Side-chain replacements in a nanobody designed against the exodeoxyribonuclease 7 small subunit

The target, the exodeoxyribonuclease 7 small subunit from Alphaproteobacteria, has the sequence: MTDLGTIEEMSFEQAMAELEKTVNRLESGDTPLDESIRLFEYGSRLKKRCEFTLKAAQEKIEKITLDANGVPEGVEEAPF

The starting nanobody, numbered sequentially rather than by an antibody scheme, is: EVQLVESGGGLVQAGGSLRLSCVASGITFSDDRVAWYRQPPGNERDWVATILDKTPIDADSVKGRFTVSRDNAKNTLYLQMNSLEPEDTATYYCWDDEGQIWGQGTLVTVSS

This is the structural model for those sequences.
Amino acid sequence: MTDLGTIEEMSFEQAMAELEKTVNRLESGDTPLDESIRLFEYGSRLKKRCEFTLKAAQEKIEKITLDANGVPEGVEEAPF
Amino acid sequence: EVQLVESGGGLVQAGGSLRLSCVASGITFSDDRVAWYRQPPGNERDWVATILDKTPIDADSVKGRFTVSRDNAKNTLYLQMNSLEPEDTATYYCWDDEGQIWGQGTLVTVSS
Repeated sequence: MTDLGTIEEMSFEQAMAELEKTVNRLESGDTPLDESIRLFEYGSRLKKRCEFTLKAAQEKIEKITLDANGVPEGVEEAPF
Repeated sequence: EVQLVESGGGLVQAGGSLRLSCVASGITFSDDRVAWYRQPPGNERDWVATILDKTPIDADSVKGRFTVSRDNAKNTLYLQMNSLEPEDTATYYCWDDEGQIWGQGTLVTVSS
């Protein structure tokens, strides 16, 4: 498990869905030990990705809040 | 009816190569977690390799020798097996996580 570059492209929603699948597979109880270790490592990286994307979203919300406190601006900082 | 059908197994000499295929019907492999497992004669089923979203992972025992891949247009999972060793002798099974389903297996025998 040396290159999981697709995790770094995931949205929060994508990473959460992958994390849920990973946890469900681990909880099934019939996963071989070596696979379970790899899934745990994958899950840990998904958790970090979720935290990263959540922090980025919080920062965008903070920018919108600051703009609203002063004067509403037409600044495109949250693309949706 | 959801089915997975493995093929490509056979007898091969040590050091040789084989390519296994798993064709899905009734379900689409796209974006599903799909995997290969193997069951050596008289032993429990072992993990071989999985495609997680778009990234393959593999067991240490096959690292560098086996490559898992997927062709979404053909709804087919592949396992390219190189540098085969007698210890790779097993029935190889395809697995789809969304369907929670196994294939029938294809036998690979590696002679020394």

The site on the target combines the N-terminal loop, M1 to T6, with a helical surface that carries charged residues (E18, K21, R25, D34, E35, R38) alongside L39 and Y42. At the start, the binder's R33 in CDR1 forms a salt bridge with target E18, and its framework residues Y37 and W47 lie against the region around target E35. CDR2 reaches from the target's loop across to R38, L39 and Y42. All structures and outcomes here are computed, with binding judged from models of the complex and not from experiment. Each candidate carries two replacements in the binder and is compared with the parent sequence, the best design up to that point.

The first candidate, L52G with T55K, is predicted to destabilize the complex severely. In the parent, L52 rests on target L39 and Y42, while T55 touches target L4 and hydrogen-bonds to T6. No reliable pose emerges, but glycine would remove the hydrophobic contact and lysine would put a long, charged chain where a short one fitted.

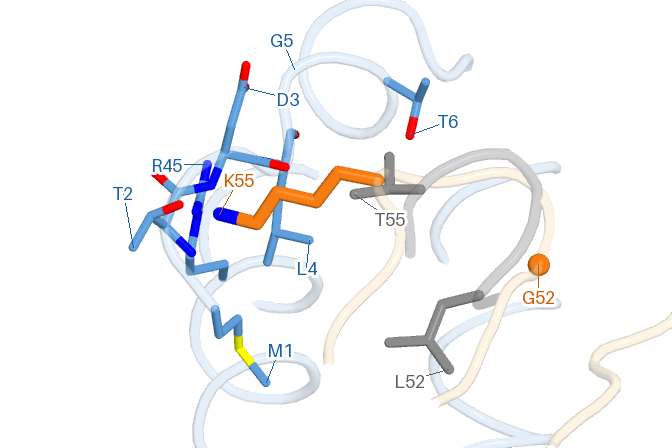
T55K and L52G are overlaid on the parent's pose near target M1 to T6 and R45, with old side chains gray, new ones orange and target residues blue. Throughout, dashed lines are the polar contacts of just the one model drawn; the text counts only contacts that most of the models share.

T28D with D53G comes out ahead in the prediction. Binder D53 lies against target M10 and close to the like charge of E18, whereas G53 only grazes L4 and G5. The pose shifts, and binder D31 and K54 gain hydrogen bonds to the backbone of target L4 and G5, respectively. Relief of charge repulsion is a plausible cause, since position 28 makes no steady contact before or after, but the two effects are not separated. Both replacements enter the parent sequence.

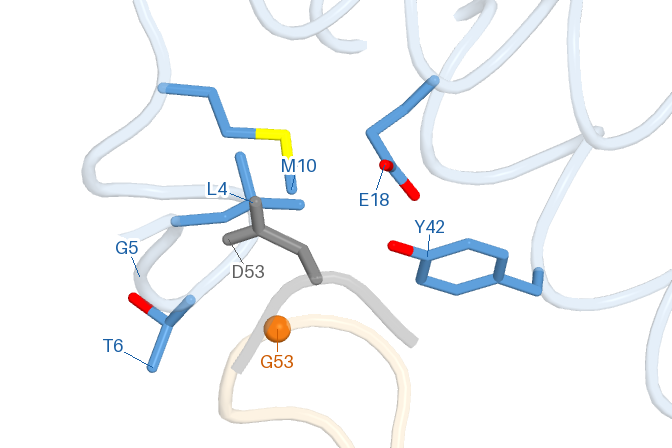
D53G is shown with target L4, G5, T6, M10, E18 and Y42.

Combining D31N with I57L is predicted to destabilize the complex. N31 keeps the hydrogen bond to the backbone of target L4 and removes a like charge beside D3, and L57 touches target R38 and L39 just as isoleucine does. Elsewhere, binder T50 gains a hydrogen bond to target E35 and R33 loses its packing on T22. These contacts do not clearly explain the setback.

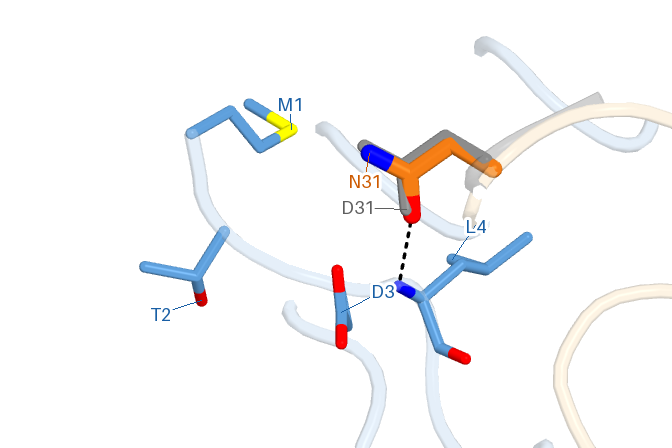
D31N is shown beside target M1, T2, D3 and L4.

R33Y with I57L leaves the prediction about level. Tyrosine gives up the arginine's bonds to target E18 and T22, instead lying on R25 and L39 and hydrogen-bonding to E35. The pose shifts, L57 moves onto target Y42, and binder D31 trades its bond to L4 for one to K21. The new contacts appear to offset the old, and the parent is retained.

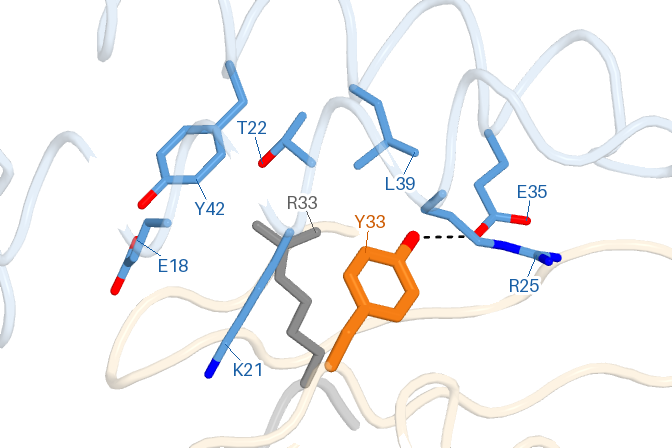
R33Y is shown among target E18, K21, T22, R25, E35, L39 and Y42.

With K54W and T55A, the candidate falls far behind in the prediction and has no dependable pose. In the parent, K54 lies along target G5 and T6, while T55 now rests on Y42. A bulky indole may be hard to fit against the loop, and alanine offers the tyrosine less surface.

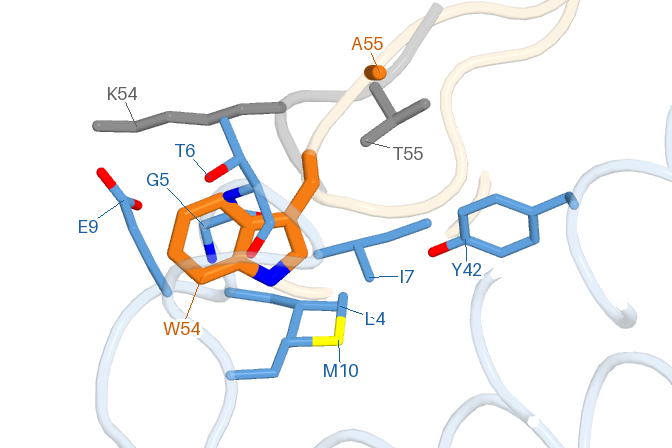
K54W and T55A are placed on the parent's pose near target L4 to I7, E9, M10 and Y42.

D31N paired with L52I is predicted to stabilize the complex. Asparagine again preserves the bond to target L4 without placing a negative charge beside D3, and isoleucine keeps the leucine's contact with target Y42. Because D31N also occurs in a candidate that falls behind, charge relief cannot be the whole explanation, and the branched isoleucine may fit the ring better. The parent sequence takes up both.

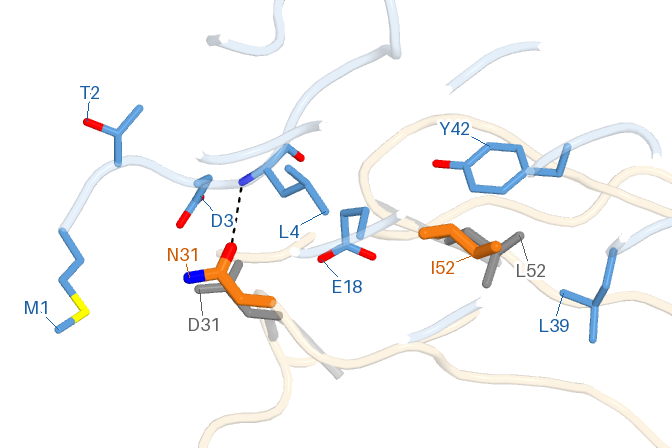
D31N and L52I are shown with target M1 to L4, E18, L39 and Y42.

G53A with K54P is predicted to destabilize the complex greatly. A53 gains a backbone hydrogen bond to target Y42, and P54 lies on T6 and I7, but the backbone pairing with target G5 disappears. Binder N31 and N72 also lose their bonds to target L4 and D3. Proline has no amide hydrogen and alanine is less flexible than glycine, so either could upset the fit to the loop.

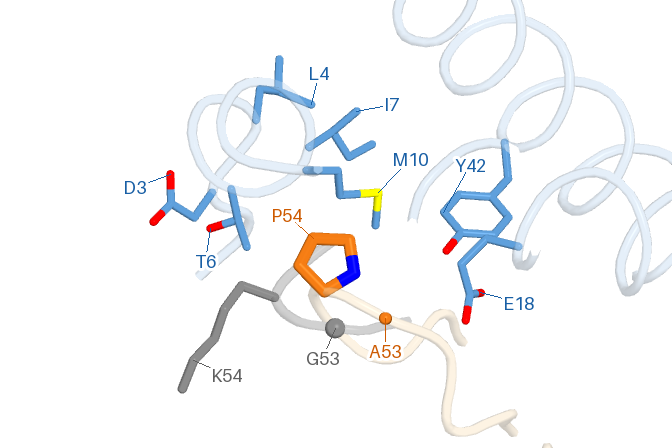
K54P and G53A are shown with target D3, L4, T6, I7, M10, E18 and Y42.

The pair T55V and D97K comes out far behind, with no trustworthy pose predicted. Valine matches the shape of the threonine against target Y42 but lacks its hydroxyl. Binder D97, in CDR3, has no steady contact in this parent, although a positive charge there could be unwelcome near the target's basic residues. The contacts do not settle the cause.

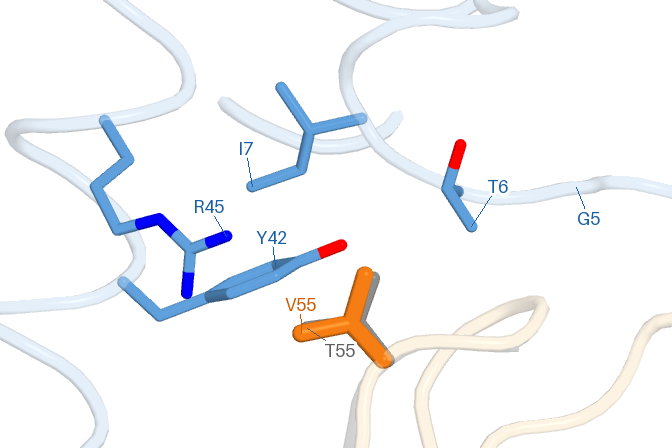
T55V is overlaid on the parent's pose beside target G5, T6, I7, Y42 and R45.

A large predicted destabilization follows R33N with K54F, and the model finds no convincing placement. Asparagine cannot reproduce the arginine's salt bridge to target E18 and is probably too short to span E18, K21 and T22. Phenylalanine meanwhile brings a rigid ring up to target G5 and T6.

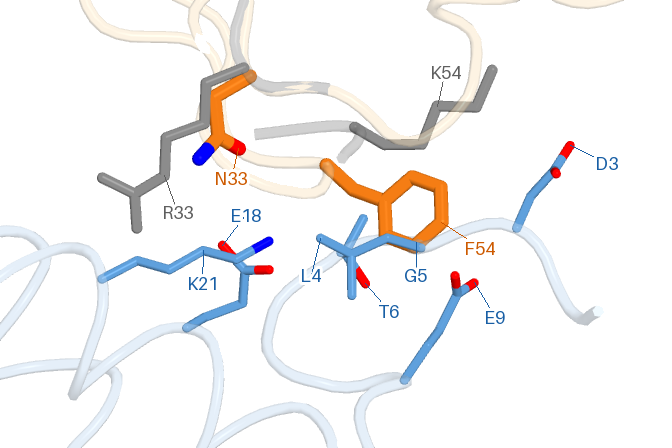
R33N and K54F are placed on the parent's pose near target D3 to T6, E9, E18 and K21.

I52F with D58G also finishes far behind in the prediction. F52 touches target L39 as well as Y42, but G58 loses the aspartate's backbone hydrogen bond to target R38, and binder K54 no longer pairs with G5. The larger ring may displace CDR2, or glycine may loosen it. In either case, the added hydrophobic contact does not compensate.

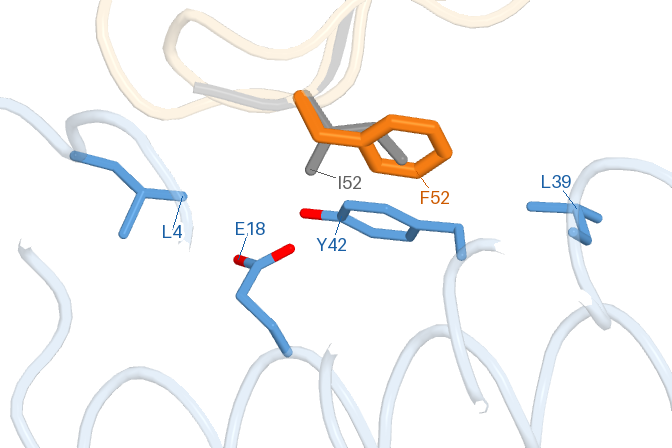
I52F is shown with target L4, E18, L39 and Y42.

Introducing I52R and W95S is predicted to destabilize the complex sharply, leaving the pose uncertain. Arginine puts a charge where isoleucine meets target Y42. Binder W95 has no steady target contact, but such a large side chain may support the nanobody's own structure.

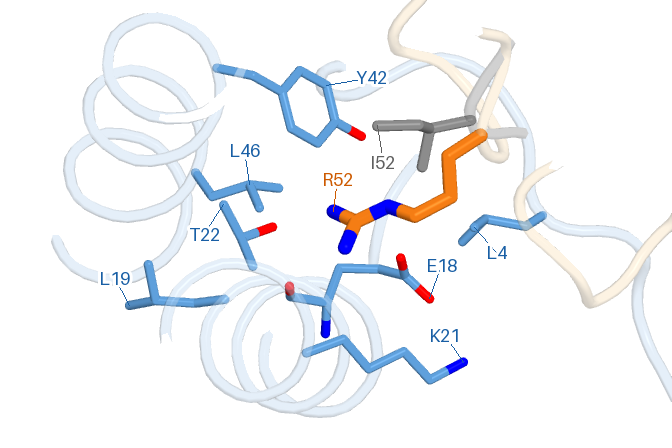
I52R is overlaid on the parent's pose among target L4, E18, L19, K21, T22, Y42 and L46.

R33N with K54L comes out far behind, again without a reliable predicted pose. The arginine's salt bridge to target E18 is given up, and a branched hydrophobic residue replaces the lysine at G5 and T6. R33N is common to two such candidates, but both also change position 54.

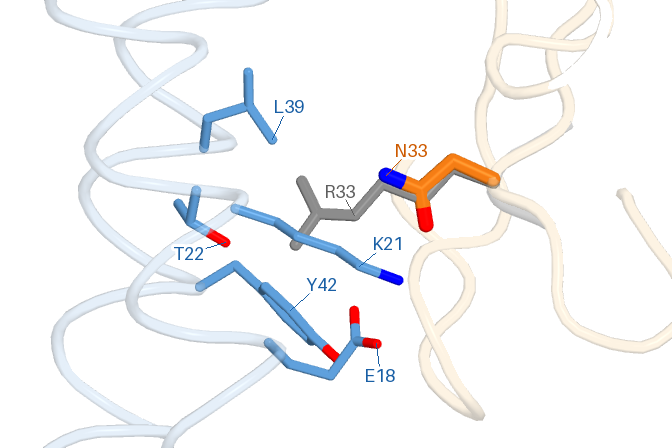
R33N is placed on the parent's pose near target E18, K21, T22, L39 and Y42.

For K54S with D97N, the prediction is a plain destabilization. Serine retains the backbone bond to target G5 and the contacts with G5 and T6, so these do not require lysine. N97, like the aspartate, has no steady partner. Binder N72 loses its hydrogen bond to target D3, and the loss of either charge might also matter.

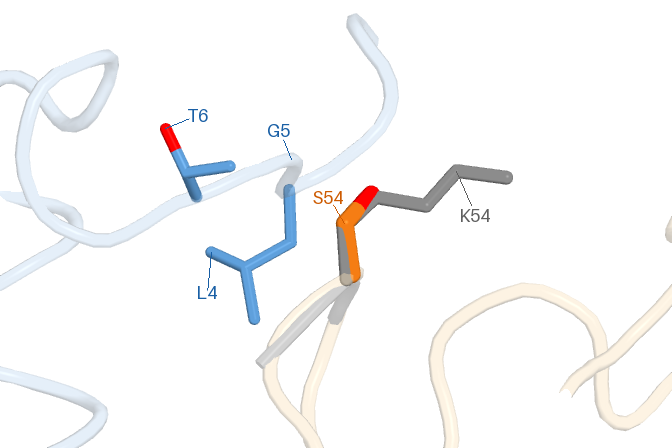
K54S is shown against target L4, G5 and T6.

R33D and T55F together are predicted to destabilize the complex heavily, and no credible pose results. Aspartate would face target E18 with a like charge in place of a salt bridge, while phenylalanine may crowd the space that threonine occupies beside Y42.

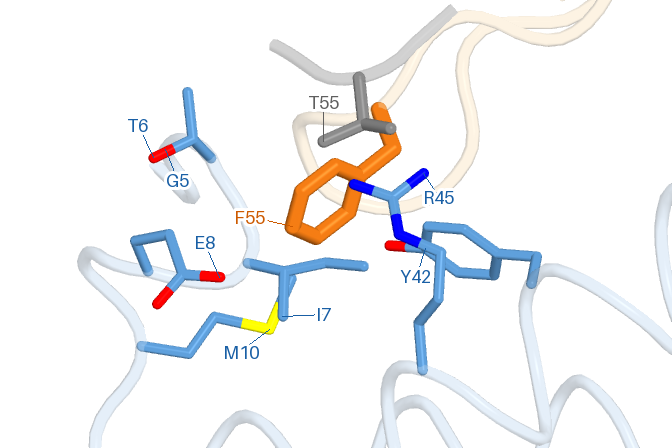
T55F is overlaid on the parent's pose near target G5 to E8, M10, Y42 and R45.

T50G with K54S drops far behind in the prediction and has no settled pose. Binder T50 only brushes target E35. Since serine at 54 can keep the loop contacts when paired with D97N, suspicion falls on the glycine, which may weaken the strand leading into CDR2.

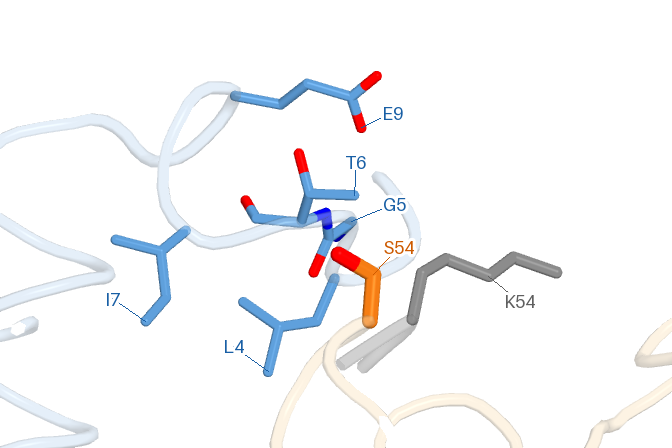
K54S is placed on the parent's pose beside target L4 to I7 and E9.

D58L with A59S makes no appreciable difference to the prediction, and the parent stands. L58 loses the backbone hydrogen bond to target R38, while position 59 has only a glancing contact with target D34 as either residue. That bond therefore seems dispensable, at least in this pairing.

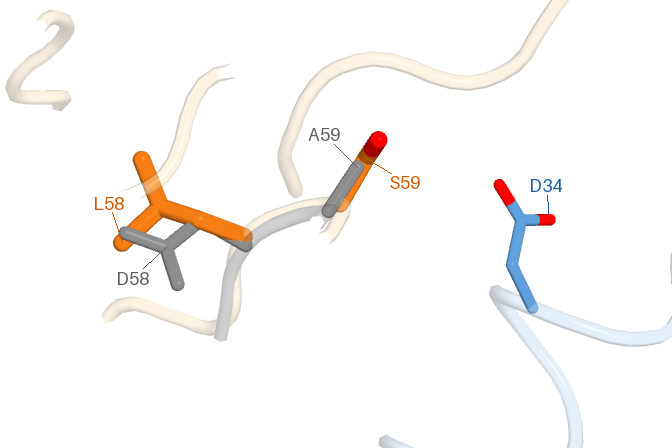
D58L and A59S are shown near target D34.

The candidate with I57L and E98D comes out ahead in the prediction. Leucine keeps the contacts with target R38 and Y42 but leaves L39, and the shorter aspartate in CDR3 preserves the salt bridge to target K21. A better-placed charge pair is possible, particularly as I57L brings no gain in its other pairings, though neither replacement is tested alone. Both pass into the parent sequence.

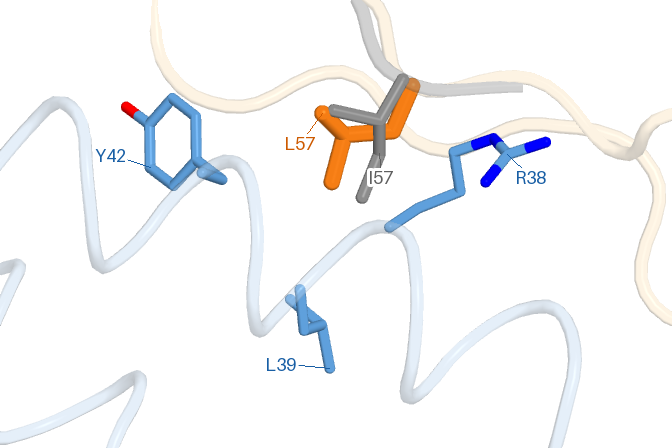
I57L is shown with target R38, L39 and Y42.

K54R with D58A is predicted to destabilize the complex. Arginine keeps the backbone bond to target G5 and adds a salt bridge to E9, but no longer lies on T6. A58 loses the bond to target R38, and binder L57 loses its contact with that residue too. The new salt bridge apparently does not outweigh these losses.

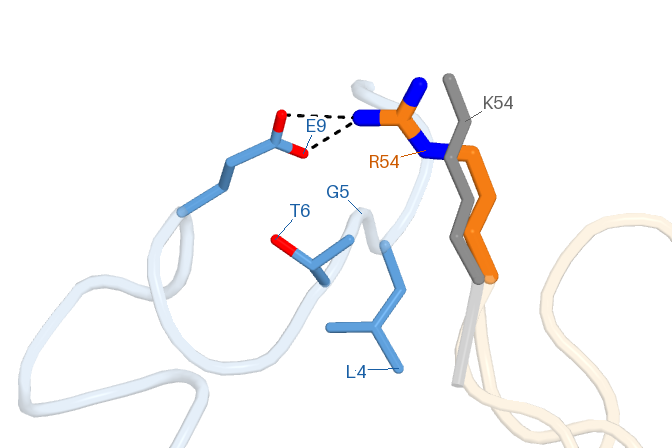
K54R is shown with target L4, G5, T6 and E9.

The best design overall carries T28D, D31N, L52I, D53G, I57L and E98D. It comes out far ahead of the start in the prediction, with a confidently modelled interface, and its sequence is: EVQLVESGGGLVQAGGSLRLSCVASGIDFSNDRVAWYRQPPGNERDWVATIIGKTPLDADSVKGRFTVSRDNAKNTLYLQMNSLEPEDTATYYCWDDDGQIWGQGTLVTVSS

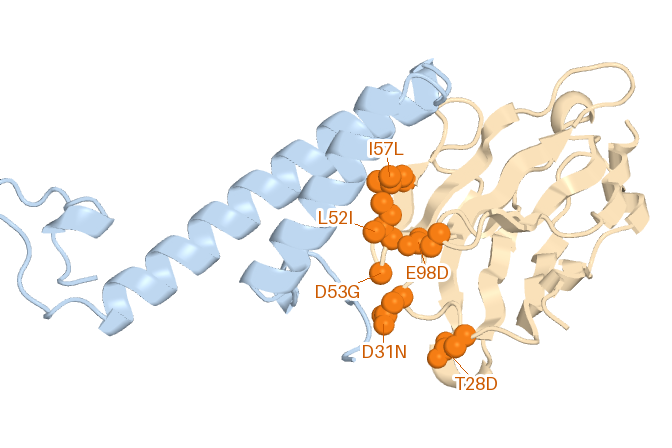
The whole final complex is shown with the target pale blue, the binder pale orange and the side chains that differ from the start as orange spheres.

The predictions favor a binder that holds the target's N-terminal loop by its backbone, with N31 bonding to L4 and K54 pairing with G5 next to a glycine at binder position 53. Target Y42 is best covered by moderately sized side chains, here I52, T55 and L57, while framework W47 lies across target D34, E35 and R38, and Y37 bonds to E35. The helical surface calls for complementary charges: binder R33 meets target E18, and in the final model binder D98, D97 and D60 meet target K21, R25 and R38, respectively.

With the caution that every replacement is tested in a pair, the predictions disfavor acidic residues facing target D3 or E18, short polar residues at binder position 33, and glycine, arginine or phenylalanine at 52. They also give no support to replacing K54 or T55, or to putting glycine at 50 or 58. The favored changes are modest ones that remove like charges or adjust side-chain shape while keeping the hold on the target's loop.